# Fitting a nanobody to a charged helical site on a DUF1772 protein

A surface rich in arginine and glutamate poses a chemical problem: a binder must cover its nonpolar patches while leaving the charged groups either solvated or hydrogen-bonded. The helical site considered here, on a DUF1772 domain-containing protein from *Daldinia*, mixed such residues with leucine, isoleucine and valine.

Target sequence: MSHLSHTILPPTPSSIRALQALTILLLTTTSGATASLSVFLVPRLMESPTRLMVEQFLRAASTSRRVLSVPLVLPGLLHAYLAYLVPGKTRLYAVAAALTLSTLPWTRFAMAPLNRKLEERIVTLDAEPKTAHQLVDSWATRNLYKPVVSLAAGVIGLYAAMW

Starting nanobody (VHH): QVQLVESGGGSAQPGGSLRLSCAVSGSISSMVALGWFRQAPGKQRELVARIGRVFGTINYADSVKGRFTISRDNGWNTVYLQSNSLKPEDSAVYYCNVVNFNGRDYGLPDYWGQGTQVTVSS

Modelled complex:
Amino acid sequence: MSHLSHTILPPTPSSIRALQALTILLLTTTSGATASLSVFLVPRLMESPTRLMVEQFLRAASTSRRVLSVPLVLPGLLHAYLAYLVPGKTRLYAVAAALTLSTLPWTRFAMAPLNRKLEERIVTLDAEPKTAHQLVDSWATRNLYKPVVSLAAGVIGLYAAMW
Amino acid sequence: QVQLVESGGGSAQPGGSLRLSCAVSGSISSMVALGWFRQAPGKQRELVARIGRVFGTINYADSVKGRFTISRDNGWNTVYLQSNSLKPEDSAVYYCNVVNFNGRDYGLPDYWGQGTQVTVSS
């Protein structure tokens, strides 16, 4: 009877477990932080007069890009690396990586036009910003893609690490 | 507080070029837009060019489109105005401006430099 040698797997190296844990923690924390922009911040901004709303939105966007750009993307790269390191879970980690990295084209093509239109309100000295609240509302709605896919990737990564 | 120091002004012949610089110091992270205004004698101060701090959106006055270029360094410590194909009508005092968050001056500059004279001989 040699089935023990075929079914006994070596323990997961502690370095891989640390990488798995770090990646899940980054995804879940970043998902919450990014979601809070759409759930808490933007609704409060929309209660403001238009110019104040746009100025505060631009400040929040600047800070958010500095703080959240790396945490939004790095876990996708880490999951892509885990797909290589853990051959039994390659499909799960590849899907998680693809979800996380999809935030890059989403930002470029779905979010960036709204960002530029909002900044135009400041640089043109135009006092007629009737669409600004609609733009910020659309931004908040489109922004929800990022925390949803980050959380989904975190759940997939947790499943892959636990089972 | 933000402090602005202009340089690069002077005299030029029609069709010539000048490069204006604005050294920006202070709370750079709170800036929303940076730009240049000008004021000729007997006229109101007018926008020349403005660049958004966050996404880099640029606006030029119609009178300078295609001739002037606004730019900045990577750290937003210096804002430039490359002024090409200068005309006598471009003669004015050029002011650097920064729009910081203030809650009330929608799209208006919060801080002004002391100005630099640009003179284009006729």
């Amino acid at each position: 009877m040699s089935h023990l040698s075929h079914t006994i797997l070596p323990p997961t190296p502690s370095s891989i477990r640390a990488l798995q844990a770090l990646t899940i923690l980054l995804l879940t924390t970043t998902s919450g932080a990014t979601a809070s922009l759409s759930v808490f911040l933007v609704p409060r901004l929309m209660e403001s007069p238009t110019r104040l709303m746009v100025e505060q939105f631009l400040r929040a966007a600047s800070t958010s890009r500095r703080v959240l750009s790396v945490p939004l993307v790095l876990p996708g790269l880490l999951h892509a690396y885990l797909a290589y390191l853990v051959p039994g879970k390659t499909r799960l980690y590849a899907v998680a990586a693809a979800l996380t990295l999809s935030t890059l084209p989403w930002t470029r093509f779905a979010m960036a036009p709204l960002n530029r239109k909002l900044e135009e309100r400041i640089v043109t000295l135009d006092a007629e910003p009737k669409t600004a609240h609609q733009l910020v509302d659309s931004w908040a709605t489109r922004n929800l893609y990022k925390p949803v896919v980050s959380l989904a990737a975190g759940v997939i990564g947790l499943y892959a690490a636990m089972w | 507080q933000v402090q602005l120091v202009e340089s690069g002004g002077g005299s030029a012949q029609p069709g010539g070029s000048l490069r204006l610089s604005c050294a920006v110091s202070g709370s750079i992270s709170s800036m929303v837009a940076l730009g240049w205004f000008r004021q000729a004698p007997g006229k109101q101060r007018e926008l020349v060019a403005r660049i958004g701090r966050v996404f880099g959106t640029i606006n030029y006055a119609d009178s300078v489109k295609g001739r002037f270029t606004i730019s900045r360094d990577n750290g937003w410590n210096t804002v430039y105005l490359q002024s090409n194909s200068l005309k006598p009508e471009d003669s004015a005092v050029y002011y650097c401006n920064v729009v910081n968050f203030n809650g009330r001056d929608y799209g208006l500059p919060d801080y002004w430099g002391q100005g630099t004279q640009v003179t284009v001989s006729s």

No experiment stood behind the structures or binding outcomes below; all were predictions. Each variant was built from and compared with the reference, the best design at that point. Numbering is sequential along each chain, and residues belong to the nanobody unless assigned to the target.

## Asn102Ser and Tyr106Trp

In CDR3, Asn102 grazed target Glu55 and Tyr106 rested on target Leu52. The double mutant was predicted to bind about as well as the reference and was not kept. Trp106 reached target Arg51, Val54, Arg121, Ile122 and Ala127, but Phe101 traded target Leu52 and Gln56 for Leu58, so gains and losses may have cancelled.

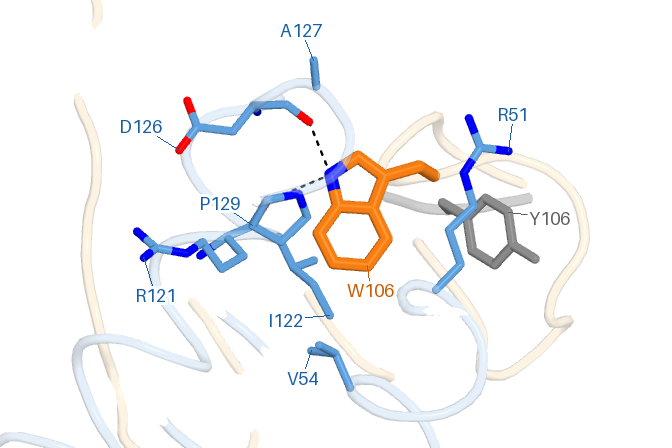
Tyr106Trp, with the old side chain gray, the new one orange, and target residues including Arg51, Arg121 and Ile122 blue. Dashes in these pictures mark polar contacts in a single prediction; the discussion ignores those that don't recur across predictions.

## Phe55Leu

Phe55 in CDR2 lay against target Leu58, Ala61, Arg65, Asn115 and Glu119, its backbone hydrogen-bonded to target Arg116 and Glu119. Once leucine was in the sequence, predicted affinity was far lower. No reliable pose emerged; perhaps leucine could not fill the space occupied by the flat ring.

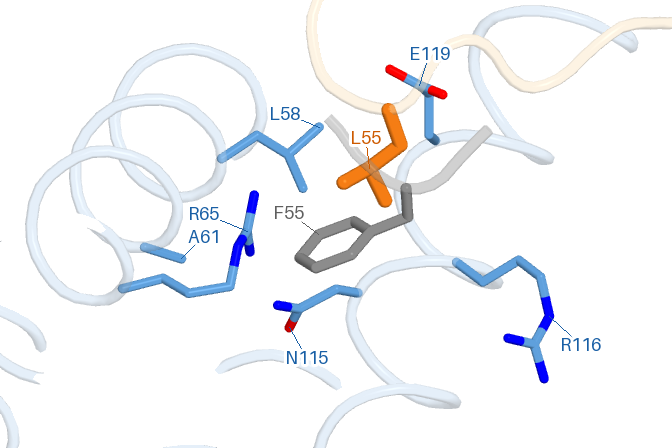
Phe55Leu with target Leu58, Arg65 and Asn115.

## Phe55Leu and Thr57Pro

The same mutation was paired with proline at Thr57, which touched target Glu119, Glu120 and Val123 and hydrogen-bonded to that Glu119 through both backbone and side chain. Grafting the pair onto the reference greatly loosened its modelled grip, leaving no dependable pose. Proline lacks an amide hydrogen to donate, although Phe55Leu alone could account for the loss.

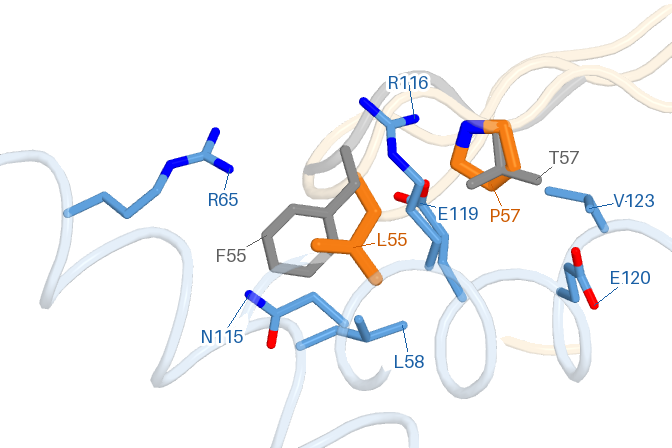
Phe55Leu and Thr57Pro laid onto the earlier design's pose, with target Arg65, Glu119 and Val123.

## Phe55Val and Leu108Ile

Valine replaced the ring beside target Leu58, and isoleucine replaced Leu108, a CDR3 residue with no steady target partner. The binding prediction was a loss. The pose was uncertain, but valine was plausibly too short to stand in for phenylalanine. Why the loss was milder than with leucine remained unexplained.

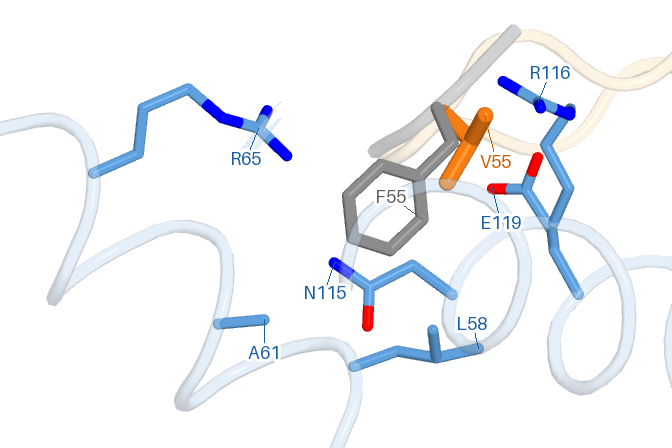
Phe55Val with target Leu58, Ala61 and Arg65.

## Val54Tyr and Phe55Arg

Val54, mutated here with its neighbor, touched target Leu58 and Ser62, and its backbone bonded to target Arg65 and Glu119. The variant's predicted engagement faded sharply, and it could not be placed reliably. Arginine at 55 may have brought an unwelcome positive charge near target Arg65.

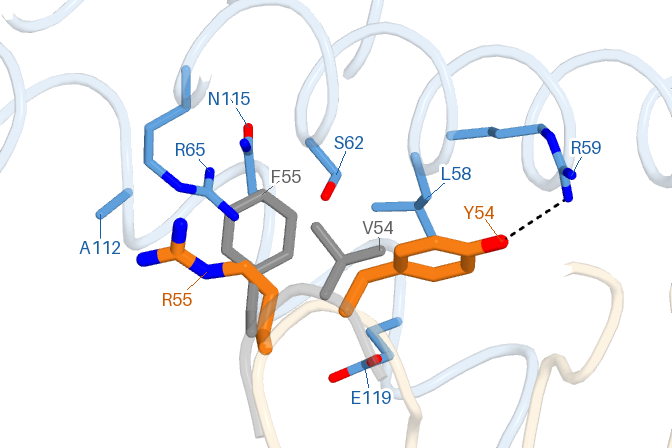
Val54Tyr and Phe55Arg with target Leu58, Arg59 and Arg65.

## Phe101Leu

Phe101 in CDR3 covered target Leu52, Glu55, Gln56 and Arg59. With leucine there, computed engagement was comparable, and the reference stood. Leu101 kept all those partners except target Glu55, suggesting that an aliphatic side chain could do most of this ring's work.

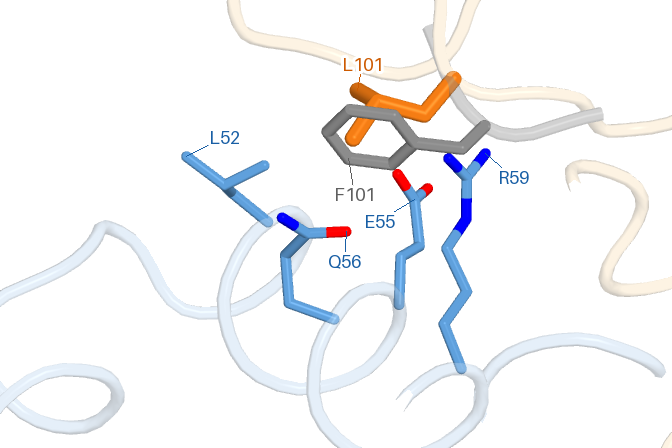
Phe101Leu with target Leu52, Glu55, Gln56 and Arg59.

## Val54Leu and Phe55Arg

Both original side chains leaned on target Leu58. The double mutant was expected to bind far less avidly than the reference and gave no trustworthy pose. Arg55 had now fared badly beside two different neighbors, which cast suspicion on it without isolating it.

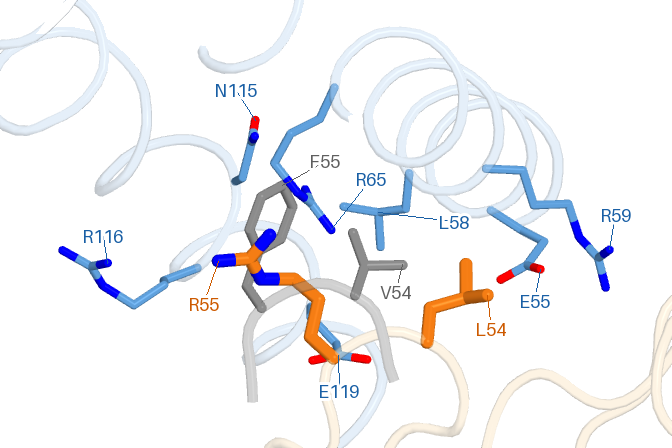
Val54Leu and Phe55Arg with target Leu58, Arg65 and Glu119.

## Ser29Asp and Val54Phe

Ser29 in CDR1 had no lasting target contact, while Val54 met target Leu58 and Ser62. With both mutations in place, predicted affinity was higher, and this variant became the reference. The Asp29 backbone hydrogen-bonded to target Arg59, and Phe54 added that arginine to valine's packing partners, although Arg50 lost its bond to the backbone of target Ile122. A ring can lie along an arginine and a nearby carboxylate can offset its charge, so either mutation may have helped.

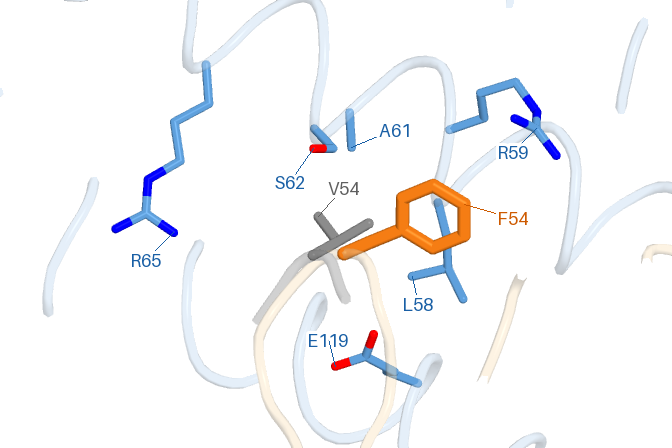
Val54Phe with target Leu58, Arg59 and Ser62.

## Tyr106His

Tyr106 still rested on target Leu52. Introducing histidine left the modelled grip essentially unchanged, and tyrosine was retained. His106 touched target Arg51 instead, and Arg50 recovered its bond to target Ile122, apparently an even exchange.

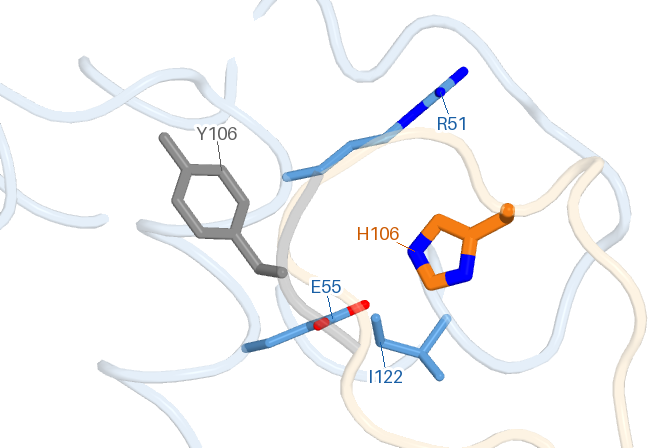
Tyr106His, with the old binder laid onto the new pose, near target Arg51, Glu55 and Ile122.

## Ile51Ala and Asn59Gln

In CDR2, Ile51 only brushed target Val123, whereas Asn59 touched target Val123 and Thr124 and hydrogen-bonded to the valine's backbone. The prediction for this pair was a loss of binding. Gln59 retained only target Thr124, perhaps because its extra methylene misplaced the amide. Ala51 may also have left the loop less well supported.

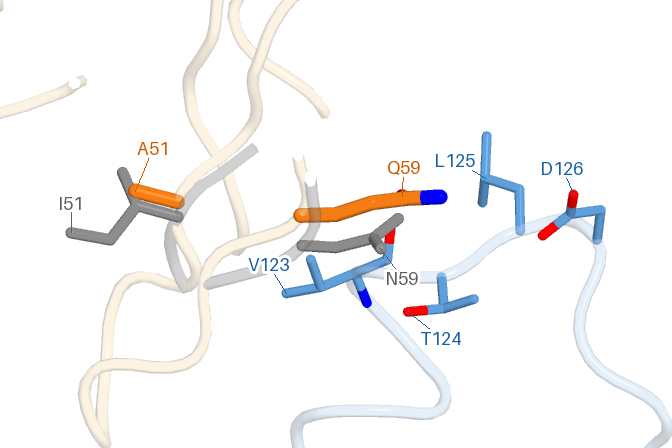
Ile51Ala and Asn59Gln with target Val123 and Thr124.

## Thr57Val

Thr57 lay against target Glu119 and Glu120, its hydroxyl bonded to the former. The valine variant's predicted engagement intensified, making it the reference. Val57 gave up the side-chain bond, kept the backbone bond and added contact with target Arg116. Since valine is nearly threonine's shape, a methyl group probably suited the hydrocarbon stems of these charged residues better than a hydroxyl.

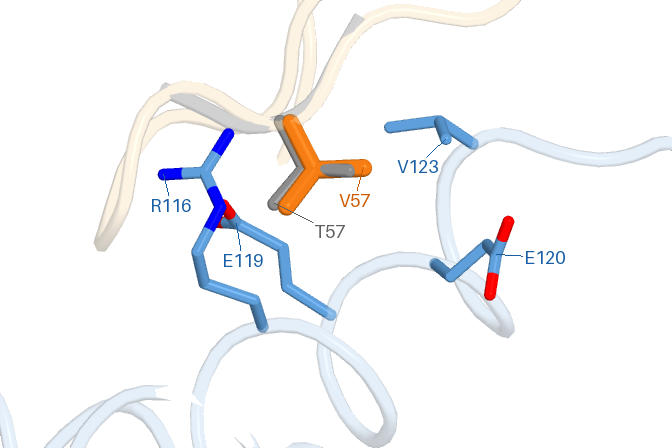
Thr57Val with target Arg116, Glu119 and Glu120.

## Gly52Phe and Arg104Ser

Gly52 in CDR2 scarcely reached target Glu119 and Val123, and the backbone of Arg104 in CDR3 bonded to target Arg51. The computed effect of mutating both was reduced engagement. Phe52 gained contacts around target Ile122, but the pose shifted, Asn59 lost target Val123, and Ser104 lacked the backbone bond. The ring may have wedged apart closely fitting surfaces.

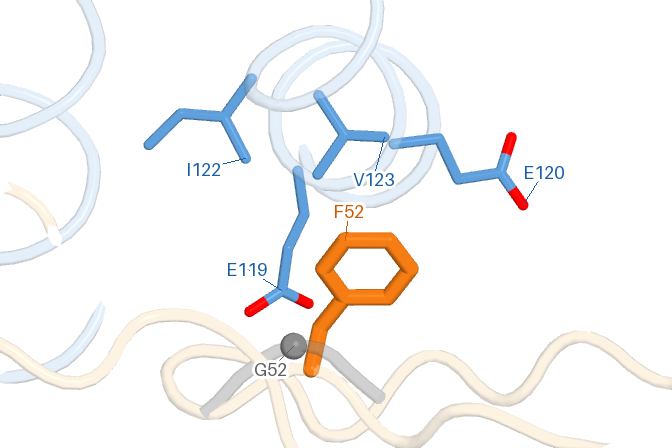
Gly52Phe with target Glu119, Glu120, Ile122 and Val123.

## Gly103Tyr and Tyr106His

Gly103 in CDR3 skimmed target Arg51 and Glu55. In this reference, Tyr106 touched target Arg51, Glu55 and Ile122 and hydrogen-bonded to the glutamate. The double mutant was predicted to bind more avidly and became the reference. Tyr103 lay on target Glu55 and hydrogen-bonded to both it and target Arg59, while His106 settled against target Pro49 and Leu52. A phenolic hydroxyl can both donate and accept, which plausibly suited this pair of opposite charges, though His106 may have shared in the gain.

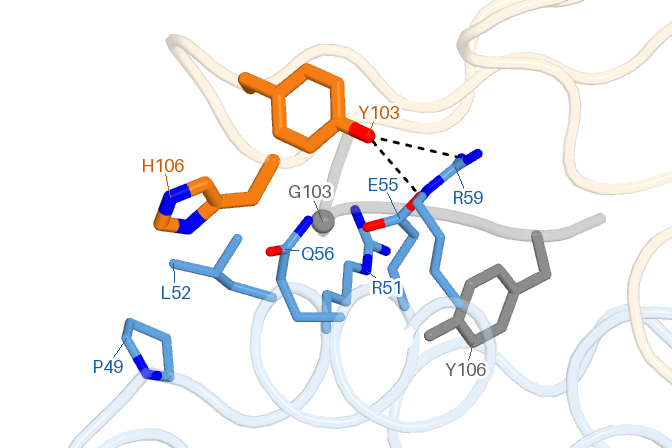
Gly103Tyr and Tyr106His, with the old binder laid onto the new pose, near target Pro49, Leu52, Glu55 and Arg59.

## Phe55Thr and Phe101Gly

Phe55 now contacted target Leu58, Ala61, Ser62, Arg65 and Asn115, and Phe101 covered target Arg51, Leu52 and Glu55. Once both were replaced, predicted affinity was far lower. Thr55 hydrogen-bonded to target Arg116 and Glu119, and the Gly101 backbone to target Gln56 and Arg59. These polar contacts apparently could not repay the lost packing of two rings.

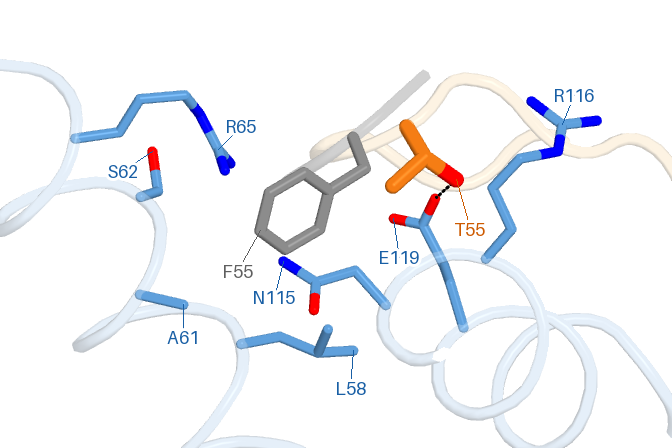
Phe55Thr with target Leu58, Asn115, Arg116 and Glu119.

## Phe54Val and His106Tyr

Phe54 touched target Leu58, Arg59 and Ser62, and His106 touched target Pro49 and Leu52. Restoring both starting residues greatly loosened the modelled grip. Val54 lost target Arg59 and the backbone bonds to target Ser62 and Arg65, while Tyr106 lost target Pro49. The earlier neutral exchange at 106 pointed toward position 54 as the cause, but that comparison predated Tyr103.

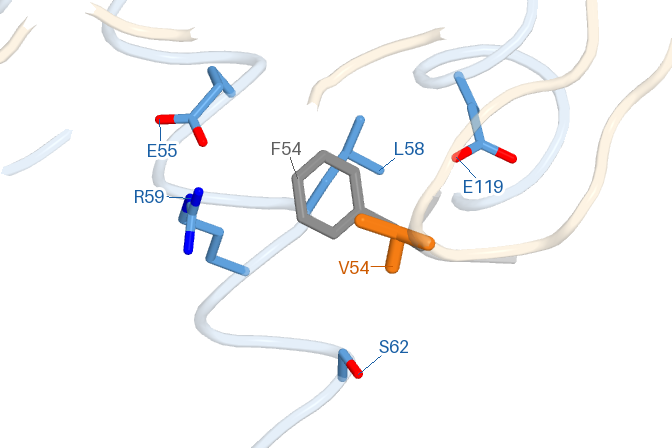
Phe54Val with target Leu58, Arg59 and Ser62.

## Phe54Pro and Phe55Ile

These adjacent residues shared target Leu58 and Ser62, and both backbones bonded to target Glu119. The variant's predicted engagement fell steeply, with no credible pose. Removing both rings and a backbone donor probably undermined packing and hydrogen bonding together.

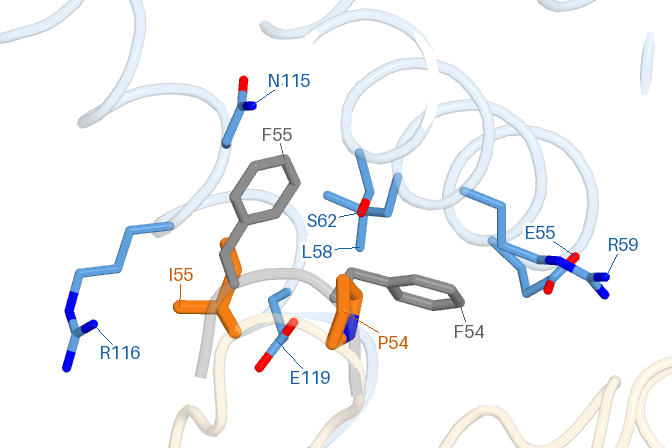
Phe54Pro and Phe55Ile with target Leu58, Ser62 and Glu119.

## The resulting design

The best design carried Ser29Asp, Val54Phe, Thr57Val, Gly103Tyr and Tyr106His. It was predicted to bind far better than the starting nanobody, and its interface was modelled with confidence.

Final sequence: QVQLVESGGGSAQPGGSLRLSCAVSGSIDSMVALGWFRQAPGKQRELVARIGRFFGVINYADSVKGRFTISRDNGWNTVYLQSNSLKPEDSAVYYCNVVNFNYRDHGLPDYWGQGTQVTVSS

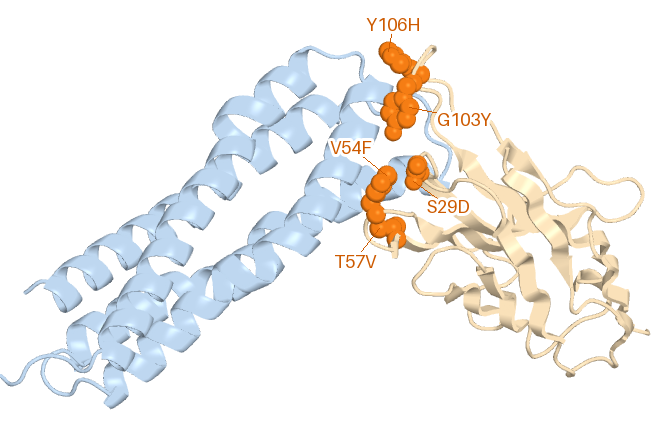
The final complex, with the target pale blue, the binder pale orange and side chains that differ from the start as orange spheres.

## What this target wanted from a binder

The predictions favored an interface centered on CDR2, with the backbone of residues 53 to 57 hydrogen-bonded to target Glu119. Phenylalanine at 55 was the clearest preference, since every variant that replaced it fared worse, whether the substitute was aliphatic, polar or charged. A second phenylalanine at 54, reaching target Arg59, accompanied the better designs, and valine outperformed threonine at 57. Paired mutations gave more tentative support to aspartate at 29, glycine at 52 and asparagine at 59, whose short amide met the backbone of target Val123.

In CDR3, the predictions favored tyrosine at 103, bridging target Glu55 and Arg59, together with histidine at 106. In earlier references, position 106 tolerated different aromatic side chains, and 101 accepted either phenylalanine or leucine.

The modelled losses argued against bulk at 52, proline in the segment bonded to target Glu119, and trading well-packed rings for hydrogen bonds. Despite its many charges, this site appeared best served by nonpolar side chains laid along its helices, with the backbone and a few well-placed polar groups supplying the hydrogen bonds.